The target is elongation factor P from Novosphingobium.

Target sequence: MLTLALAASVPLTMPVAMRGDWDLPSHCKMPGEESDSRAVVRKGEVAFGETVFTPKRIVVAEQTNWTATGEFYDEGETSKGRLNLRLSKDSKTLAYTNSDNRIVRLTRCGKK

Starting minibinder: RKRRRINFEGKSYTYKQFGQLLVPAIKKLASKLFGIDDDDDDEDLQSLYRQLAREIMIPLHKIFKQLQ

Predicted complex (target, then binder):
């Protein structure tokens, strides 16, 4: 009962501190569509180049550690999966595990 | 990873590029059908448009697979 109520009330949104444009430092100044490493963290989705993740169930919702299960959309196909986002203490680095099971570390890009 | 492409009106697009073309069209349709004012700062509305574009691409992909 209590666990089910908590799952139902947890918003399917990204932590505000993780929102923004993230990329390799050398790629932050190029247009996002030209970068294969750009991650755009929005309120309700994360766009990784060709792939978009939409959370359907929150597993961990902390200021610097966020995990959800949900759907990956890629080239007209969806698949179920899991995404973990970790934010550095200074809020300048975002880390996640990519589809090759490698940890990718990106720097916050400036405002548009 | 090798990206799939769509040929449309003599041009070649990735699925991402083609989906991005759909967003302005969806915005225009929403304005005409529902009277929705376009507000680029309304993230919930922008998320809805992106989601609708993806929902259109899903059946298009199935059709393209059948033609292969």
């Amino acid at each position: 009962m209590l666990t089910l109520a908590l799952a139902a009330s947890v918003p399917l949104t990204m932590p505000v501190a993780m929102r923004g444009d993230w990329d390799l430092p050398s790629h932050c100044k190029m247009p996002g569509e030209e970068s294969d490493s750009r991650a755009v963290v929005r309120k309700g989705e994360v766009a990784f180049g060709e792939t978009v993740f939409t959370p359907k169930r929150i597993v961990v919702a902390e200021q610097t550690n966020w995990t959800a299960t949900g759907e990956f959309y890629d080239e007209g196909e969806t698949s179920k999966g899991r995404l973990n986002l970790r934010l550095s203490k200074d809020s300048k680095t975002l880390a996640y595990t990519n589809s090759d099971n490698r940890i990718v570390r990106l720097t916050r890009c400036g405002k548009k | 990873r090798k990206r799939r492409r769509i040929n449309f009106e003599g041009k070649s697009y990735t699925y991402k590029q083609f989906g991005q073309l759909l967003v302005p069209a969806i915005k225009k349709l929403a304005s005409k059908l529902f009277g929705i004012d376009d507000d680029d700062d309304d993230e919930d509305l922008q998320s809805l448009y992106r989601q609708l574009a993806r929902e259109i691409m899903i059946p298009l992909h199935k059709i393209f697979k059948q033609l292969q």

All structures and binding outcomes described here were predicted by computation, and none was measured.

The first candidate carried p.Arg54Leu in the binder's second helix, and it ranked worse than the starting design. Arg54 had formed a salt bridge with target Glu45 while resting against target Val52 and Tyr73. Leucine kept the packing but could not pair with the acid, which probably explained the loss. New contacts from binder Arg3 and Thr14 did not compensate.

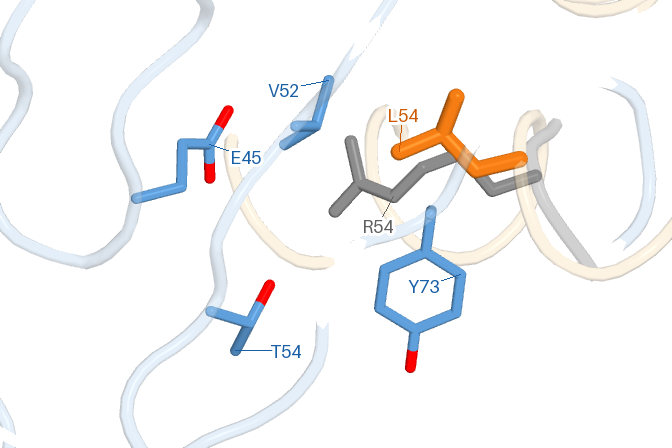
The p.Arg54Leu site, with the old side chain in gray, the new one in orange, and target Glu45, Val52, Thr54 and Tyr73 in blue. The close-ups each come from a single predicted structure, whose polar contacts are dashed; the text goes by what most predictions agree on, which may be fewer bonds.

Combining p.Arg54Met with p.His61Leu brought a large predicted loss. Binder His61, further along the same helix, had hydrogen-bonded to target Glu77 and the backbone of target Glu75. Both replacements removed polar groups, but the complex could not be modelled reliably, and neither could be blamed alone.

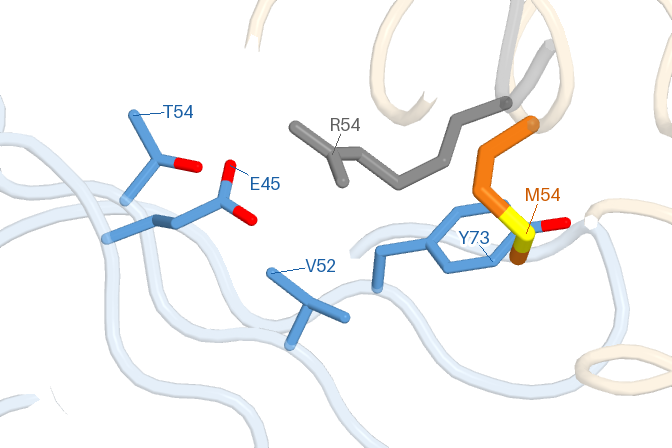
The p.Arg54Met mutation laid onto the earlier pose, beside target Glu45, Val52 and Tyr73.

With p.His61Arg, predicted binding was reduced. Arginine preserved the hydrogen bond to the target's Glu75 backbone and formed a salt bridge with its Glu77. However, binder Arg1 and Arg4 lost contacts with Glu75, suggesting that an attractive local pairing came at the expense of the N-terminal loop.

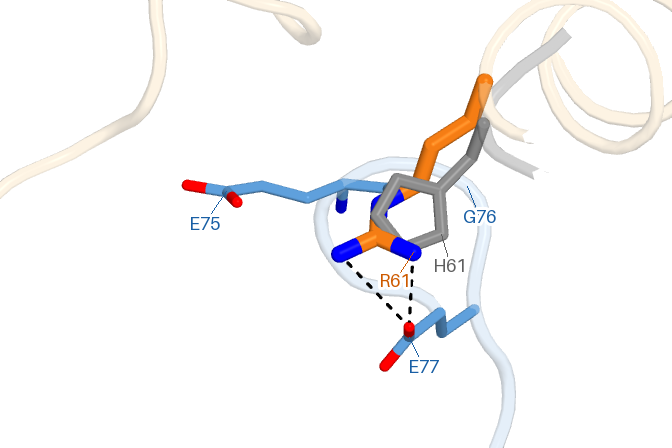
The p.His61Arg mutation beside target Glu75, Gly76 and Glu77.

The mutation p.Arg54Tyr was predicted to be deleterious. A neutral aromatic side chain cannot reproduce arginine's salt bridge to target Glu45, which may have mattered, although the binder's placement was too uncertain to show what tyrosine did instead.

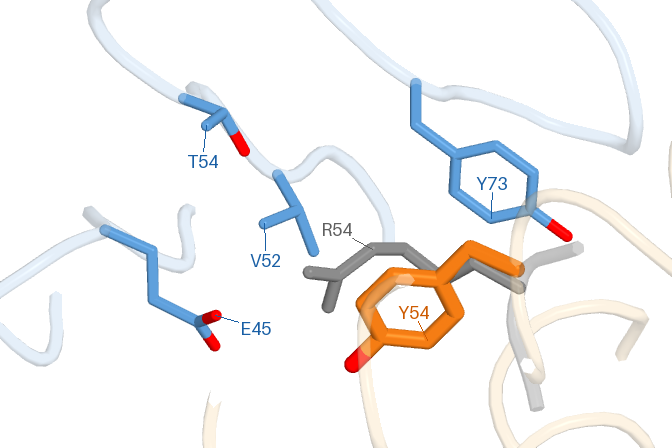
The p.Arg54Tyr mutation with target Glu45, Val52 and Tyr73.

In the binder's first helix, p.Lys16Gln ranked worse. Lysine had lain against target Gly49 and Glu50 and donated a hydrogen bond to the Gly49 backbone. The shorter, uncharged glutamine retained only the Glu50 contact, and binder His61 lost its hydrogen bond to target Glu77. Lysine's reach and charge seemed to suit this target loop better.

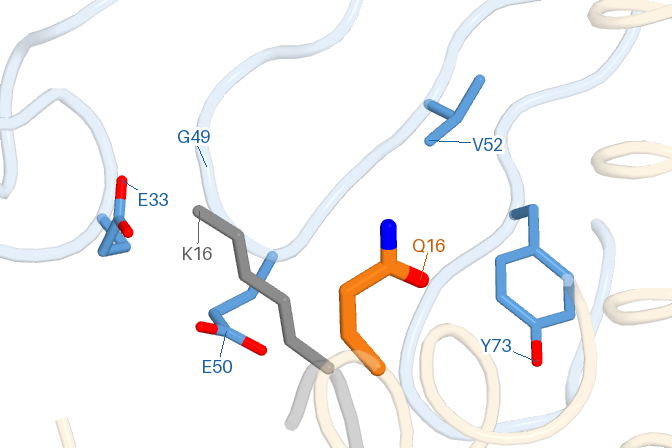
The p.Lys16Gln mutation near target Gly49 and Glu50.

The pair p.Lys2Pro and p.Asp38Ile gave a predicted gain and became the best design so far. Both positions lay in binder loops, and neither touched the target consistently before or after. Proline restricts a backbone, and replacing aspartate removes a negative charge, but the contacts did not explain the gain or reveal which mutation mattered.

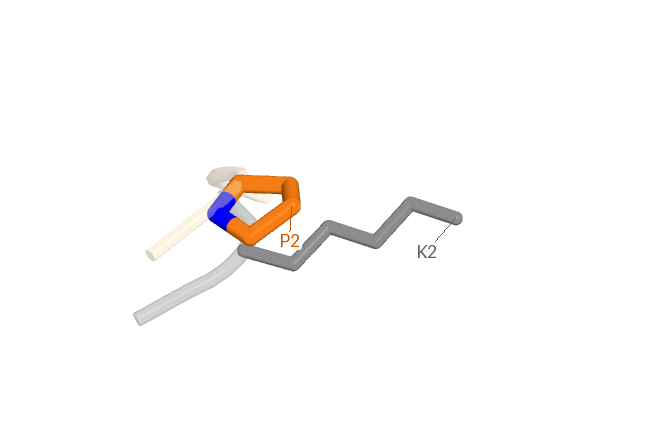
The p.Lys2Pro mutation, with no target residue close enough to draw.

On that new background, p.Arg1Ala with p.Gln20Arg sharply reduced predicted binding. Binder Arg1 had made salt bridges to target Asp74 and Glu75, whereas alanine found no lasting partner. Position 20, in the first helix, only grazed target Glu33 with either side chain. The missing bridges were the more visible explanation, though a cost from Arg20 remained possible.

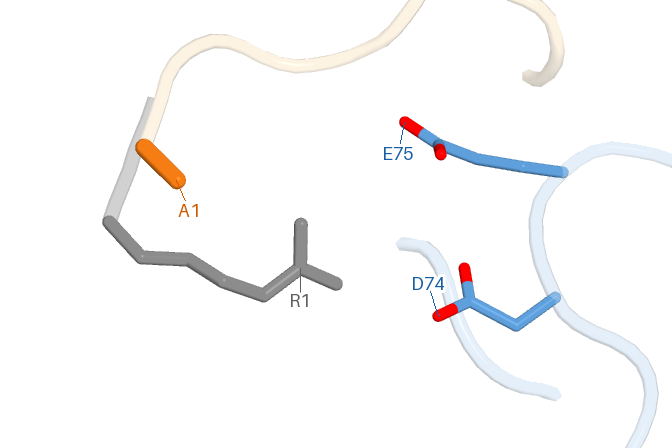
The p.Arg1Ala mutation beside target Asp74 and Glu75.

The candidate bearing p.Arg54Pro ranked far worse. No dependable bound arrangement emerged. Proline removed the charge that had paired with target Glu45, and because it lacks a backbone amide hydrogen, it may also have disrupted the binder's second helix.

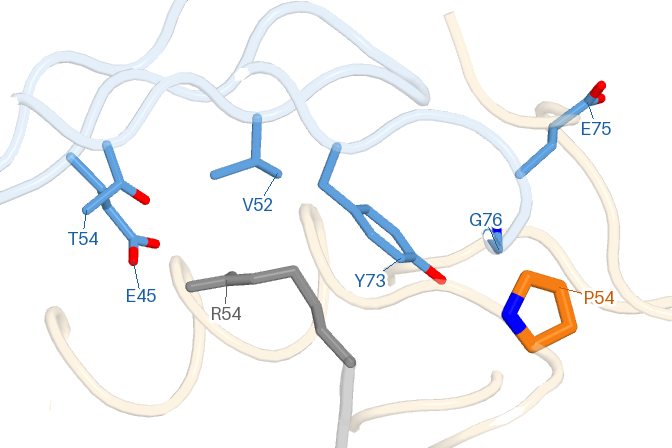
The p.Arg54Pro mutation laid onto the earlier pose, near target Glu45, Val52 and Tyr73.

A single mutation at the N-terminus, p.Arg1Asn, produced a predicted loss. The salt bridges to target Asp74 and Glu75 disappeared with nothing stable in their place, as did a backbone hydrogen bond between binder Lys16 and target Glu50. Polarity alone was apparently no substitute for a long, positive side chain.

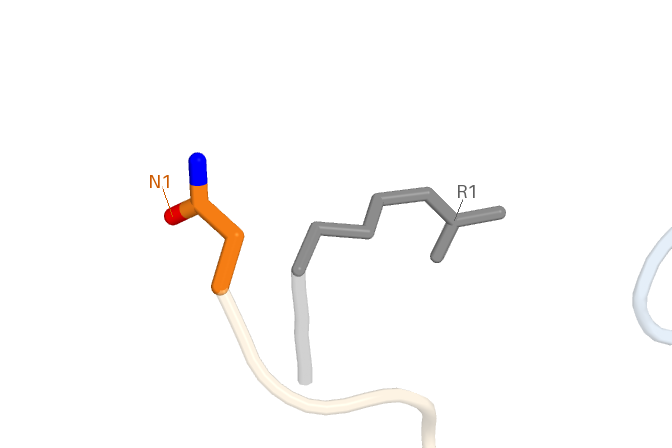
The p.Arg1Asn mutation, with the old binder laid onto the new pose and no target residue near enough to draw.

Together, p.Arg4Glu and p.Gln20Arg were predicted to be strongly deleterious. Binder Arg4 had held target Glu75 through a salt bridge, a backbone hydrogen bond and packing. Reversing its charge plausibly introduced repulsion, but there was no trustworthy model of the complex, and the effect of Arg20 could not be separated.

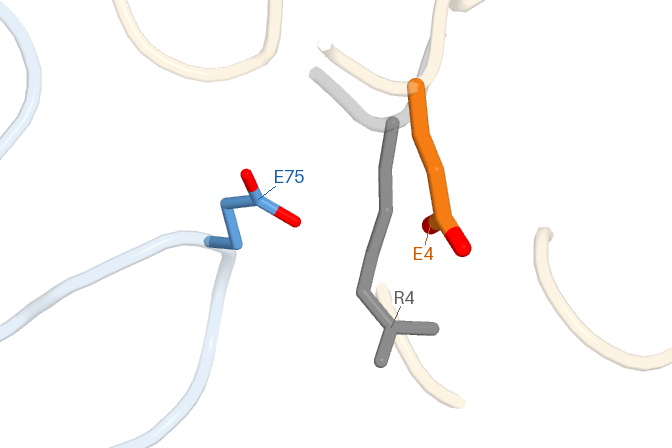
The p.Arg4Glu mutation beside target Glu75.

Predicted binding was greatly reduced by p.Arg50Lys in the second helix. Binder Arg50 had bridged to target Glu45 while lying against target Arg42, despite their like charges. Arginine's flat guanidinium group can stack on another and offer several hydrogen bonds, so shape may have mattered as well as charge. The lysine candidate could not be placed firmly enough to check this.

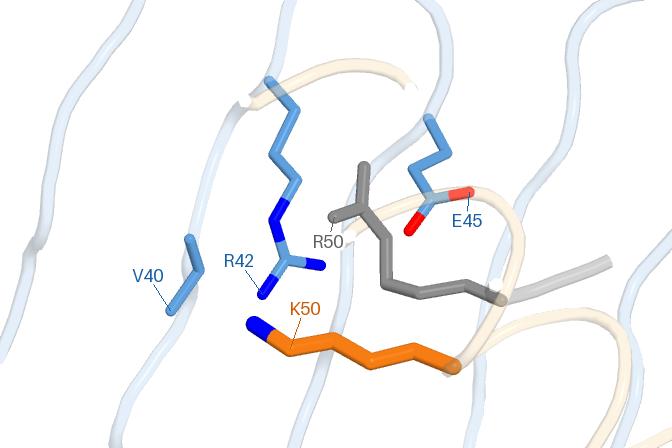
The p.Arg50Lys mutation laid onto the earlier pose, with target Val40, Arg42 and Glu45.

A candidate combining p.Pro24Met and p.Ser47Leu ranked better, and both mutations were carried forward. In the second helix, Ser47 had only brushed target Glu45, while the larger leucine settled against it. Position 24 made no sustained target contact either way, though replacing proline may have steadied the first helix. Either mutation could have supplied the gain, which came despite the loss of a salt bridge from binder Lys65 to target Glu77.

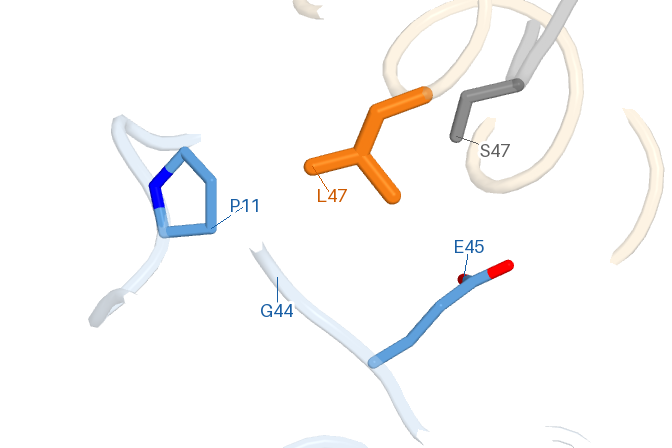
The p.Ser47Leu mutation near target Pro11, Gly44 and Glu45.

Adding p.Glu43Asp and p.His61Phe, both in the second helix, led to a large predicted loss. Aspartate leaned on target Lys43 as glutamate had. Phenylalanine lay along target Glu75, Gly76 and Glu77 but could not make histidine's hydrogen bond to Glu77. A nonpolar ring probably suited this acidic stretch poorly, although neither mutation was tested alone.

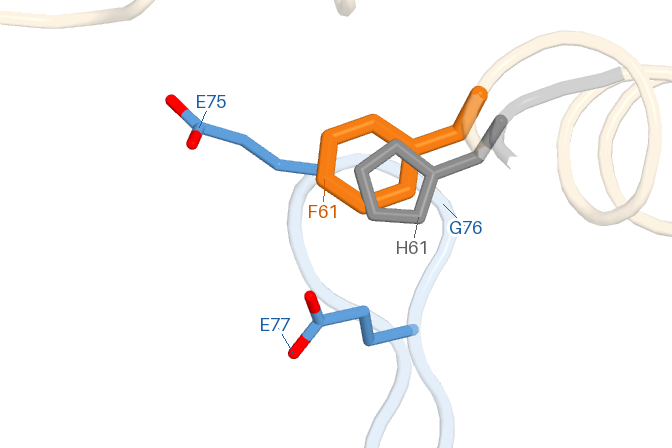
The p.His61Phe mutation beside target Glu75, Gly76 and Glu77.

The combination of p.Ile26Leu and p.Arg54Tyr was predicted to be roughly neutral and was not kept. Position 26, in the first helix, had no regular target partner before or after. Tyr54 maintained the packing against target Val52 and Tyr73 and replaced the salt bridge to target Glu45 with a hydrogen bond, perhaps covering both of arginine's roles. Tyrosine had ranked worse in the starting design, so its effect seemed to depend on Leu26 or the mutations adopted in between.

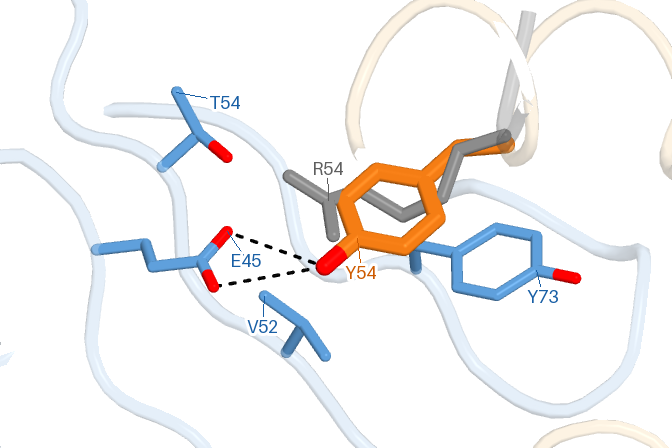
The p.Arg54Tyr mutation among target Glu45, Val52, Thr54 and Tyr73.

Back in the N-terminal loop, p.Arg4Val reduced predicted binding. In the best design so far, Arg4 formed salt bridges with both target Glu75 and Glu77, while valine made no persistent contact. Binder His61 and Lys65 regained interactions with those residues, but these apparently could not make up for the arginine.

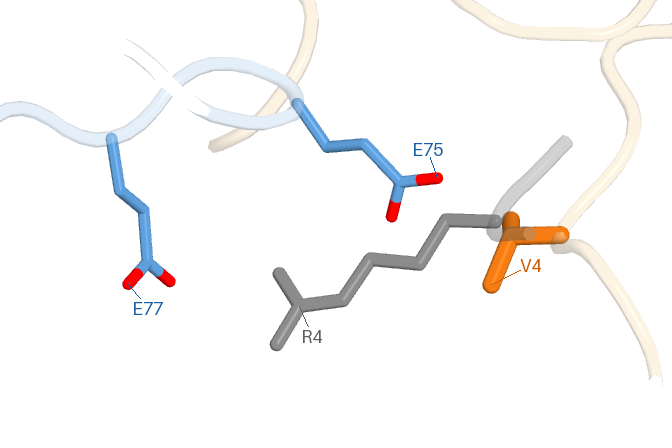
The p.Arg4Val mutation with target Glu75 and Glu77.

With p.Pro59Val, predicted binding was improved, and the mutation was kept. Neither residue engaged the target steadily, so direct contacts offered no explanation. Position 59 lay in the second helix between binder Ile58 and His61, which both touched the target, and removing proline may have helped the helix present them.

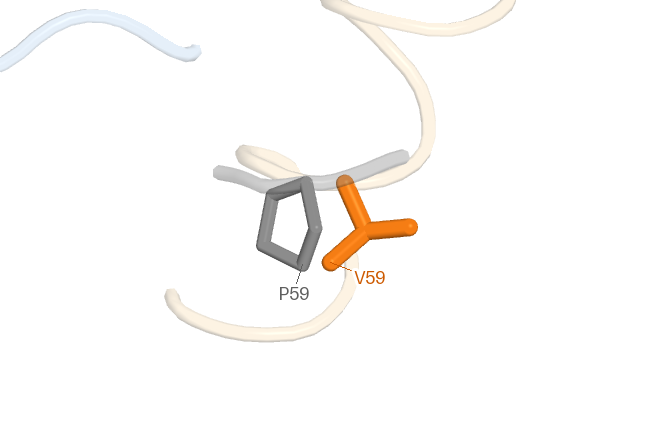
The p.Pro59Val mutation, with no target residue close enough to draw.

That candidate was the best overall and ranked far better than the start, with a confidently predicted interface. It carried p.Lys2Pro, p.Pro24Met, p.Asp38Ile, p.Ser47Leu and p.Pro59Val.

Final sequence: RPRRRINFEGKSYTYKQFGQLLVMAIKKLASKLFGIDIDDDDEDLQLLYRQLAREIMIVLHKIFKQLQ

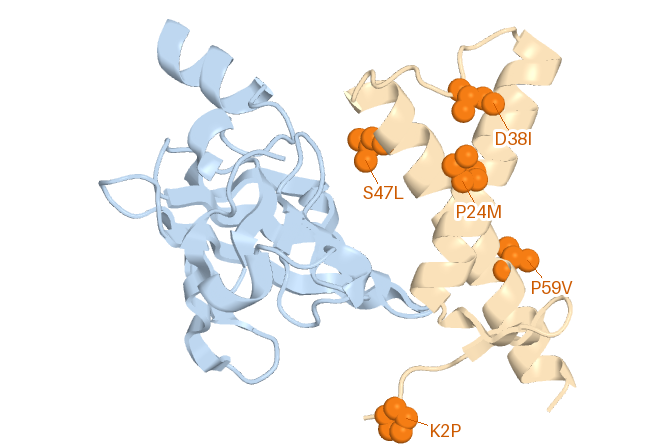
The whole final complex, with the target in pale blue, the binder in pale orange and side chains that differ from the start as orange spheres.

Overall, the predictions favored a binder that met this target's acidic residues with long, positive side chains. In the final model, binder Arg1 and Arg3 paired with target Asp74 and Glu75, binder Arg4 with target Glu75 and Glu77, and binder Lys16 lay against target Gly49 and Glu50. Around target Glu45, the preference was for arginine at binder position 50 and, at 54, a side chain able to bond to that acid while covering target Val52 and Tyr73. Arginine did this, and tyrosine matched it in only one background. Histidine was the best residue tried at binder position 61, where it hydrogen-bonded to target Glu77.

Supporting contacts, none tested in isolation, came from binder Tyr15 and Ile58 around target Gly76, binder Leu47 against target Glu45, and binder Glu43 and Asp44 at target Lys43. The predictions argued against removing the positive charge at binder positions 1, 4 or 16, treating lysine as equivalent to Arg50, or placing purely nonpolar side chains at 54 or 61. They also favored keeping proline out of the binder's helices, even where it did not contact the target.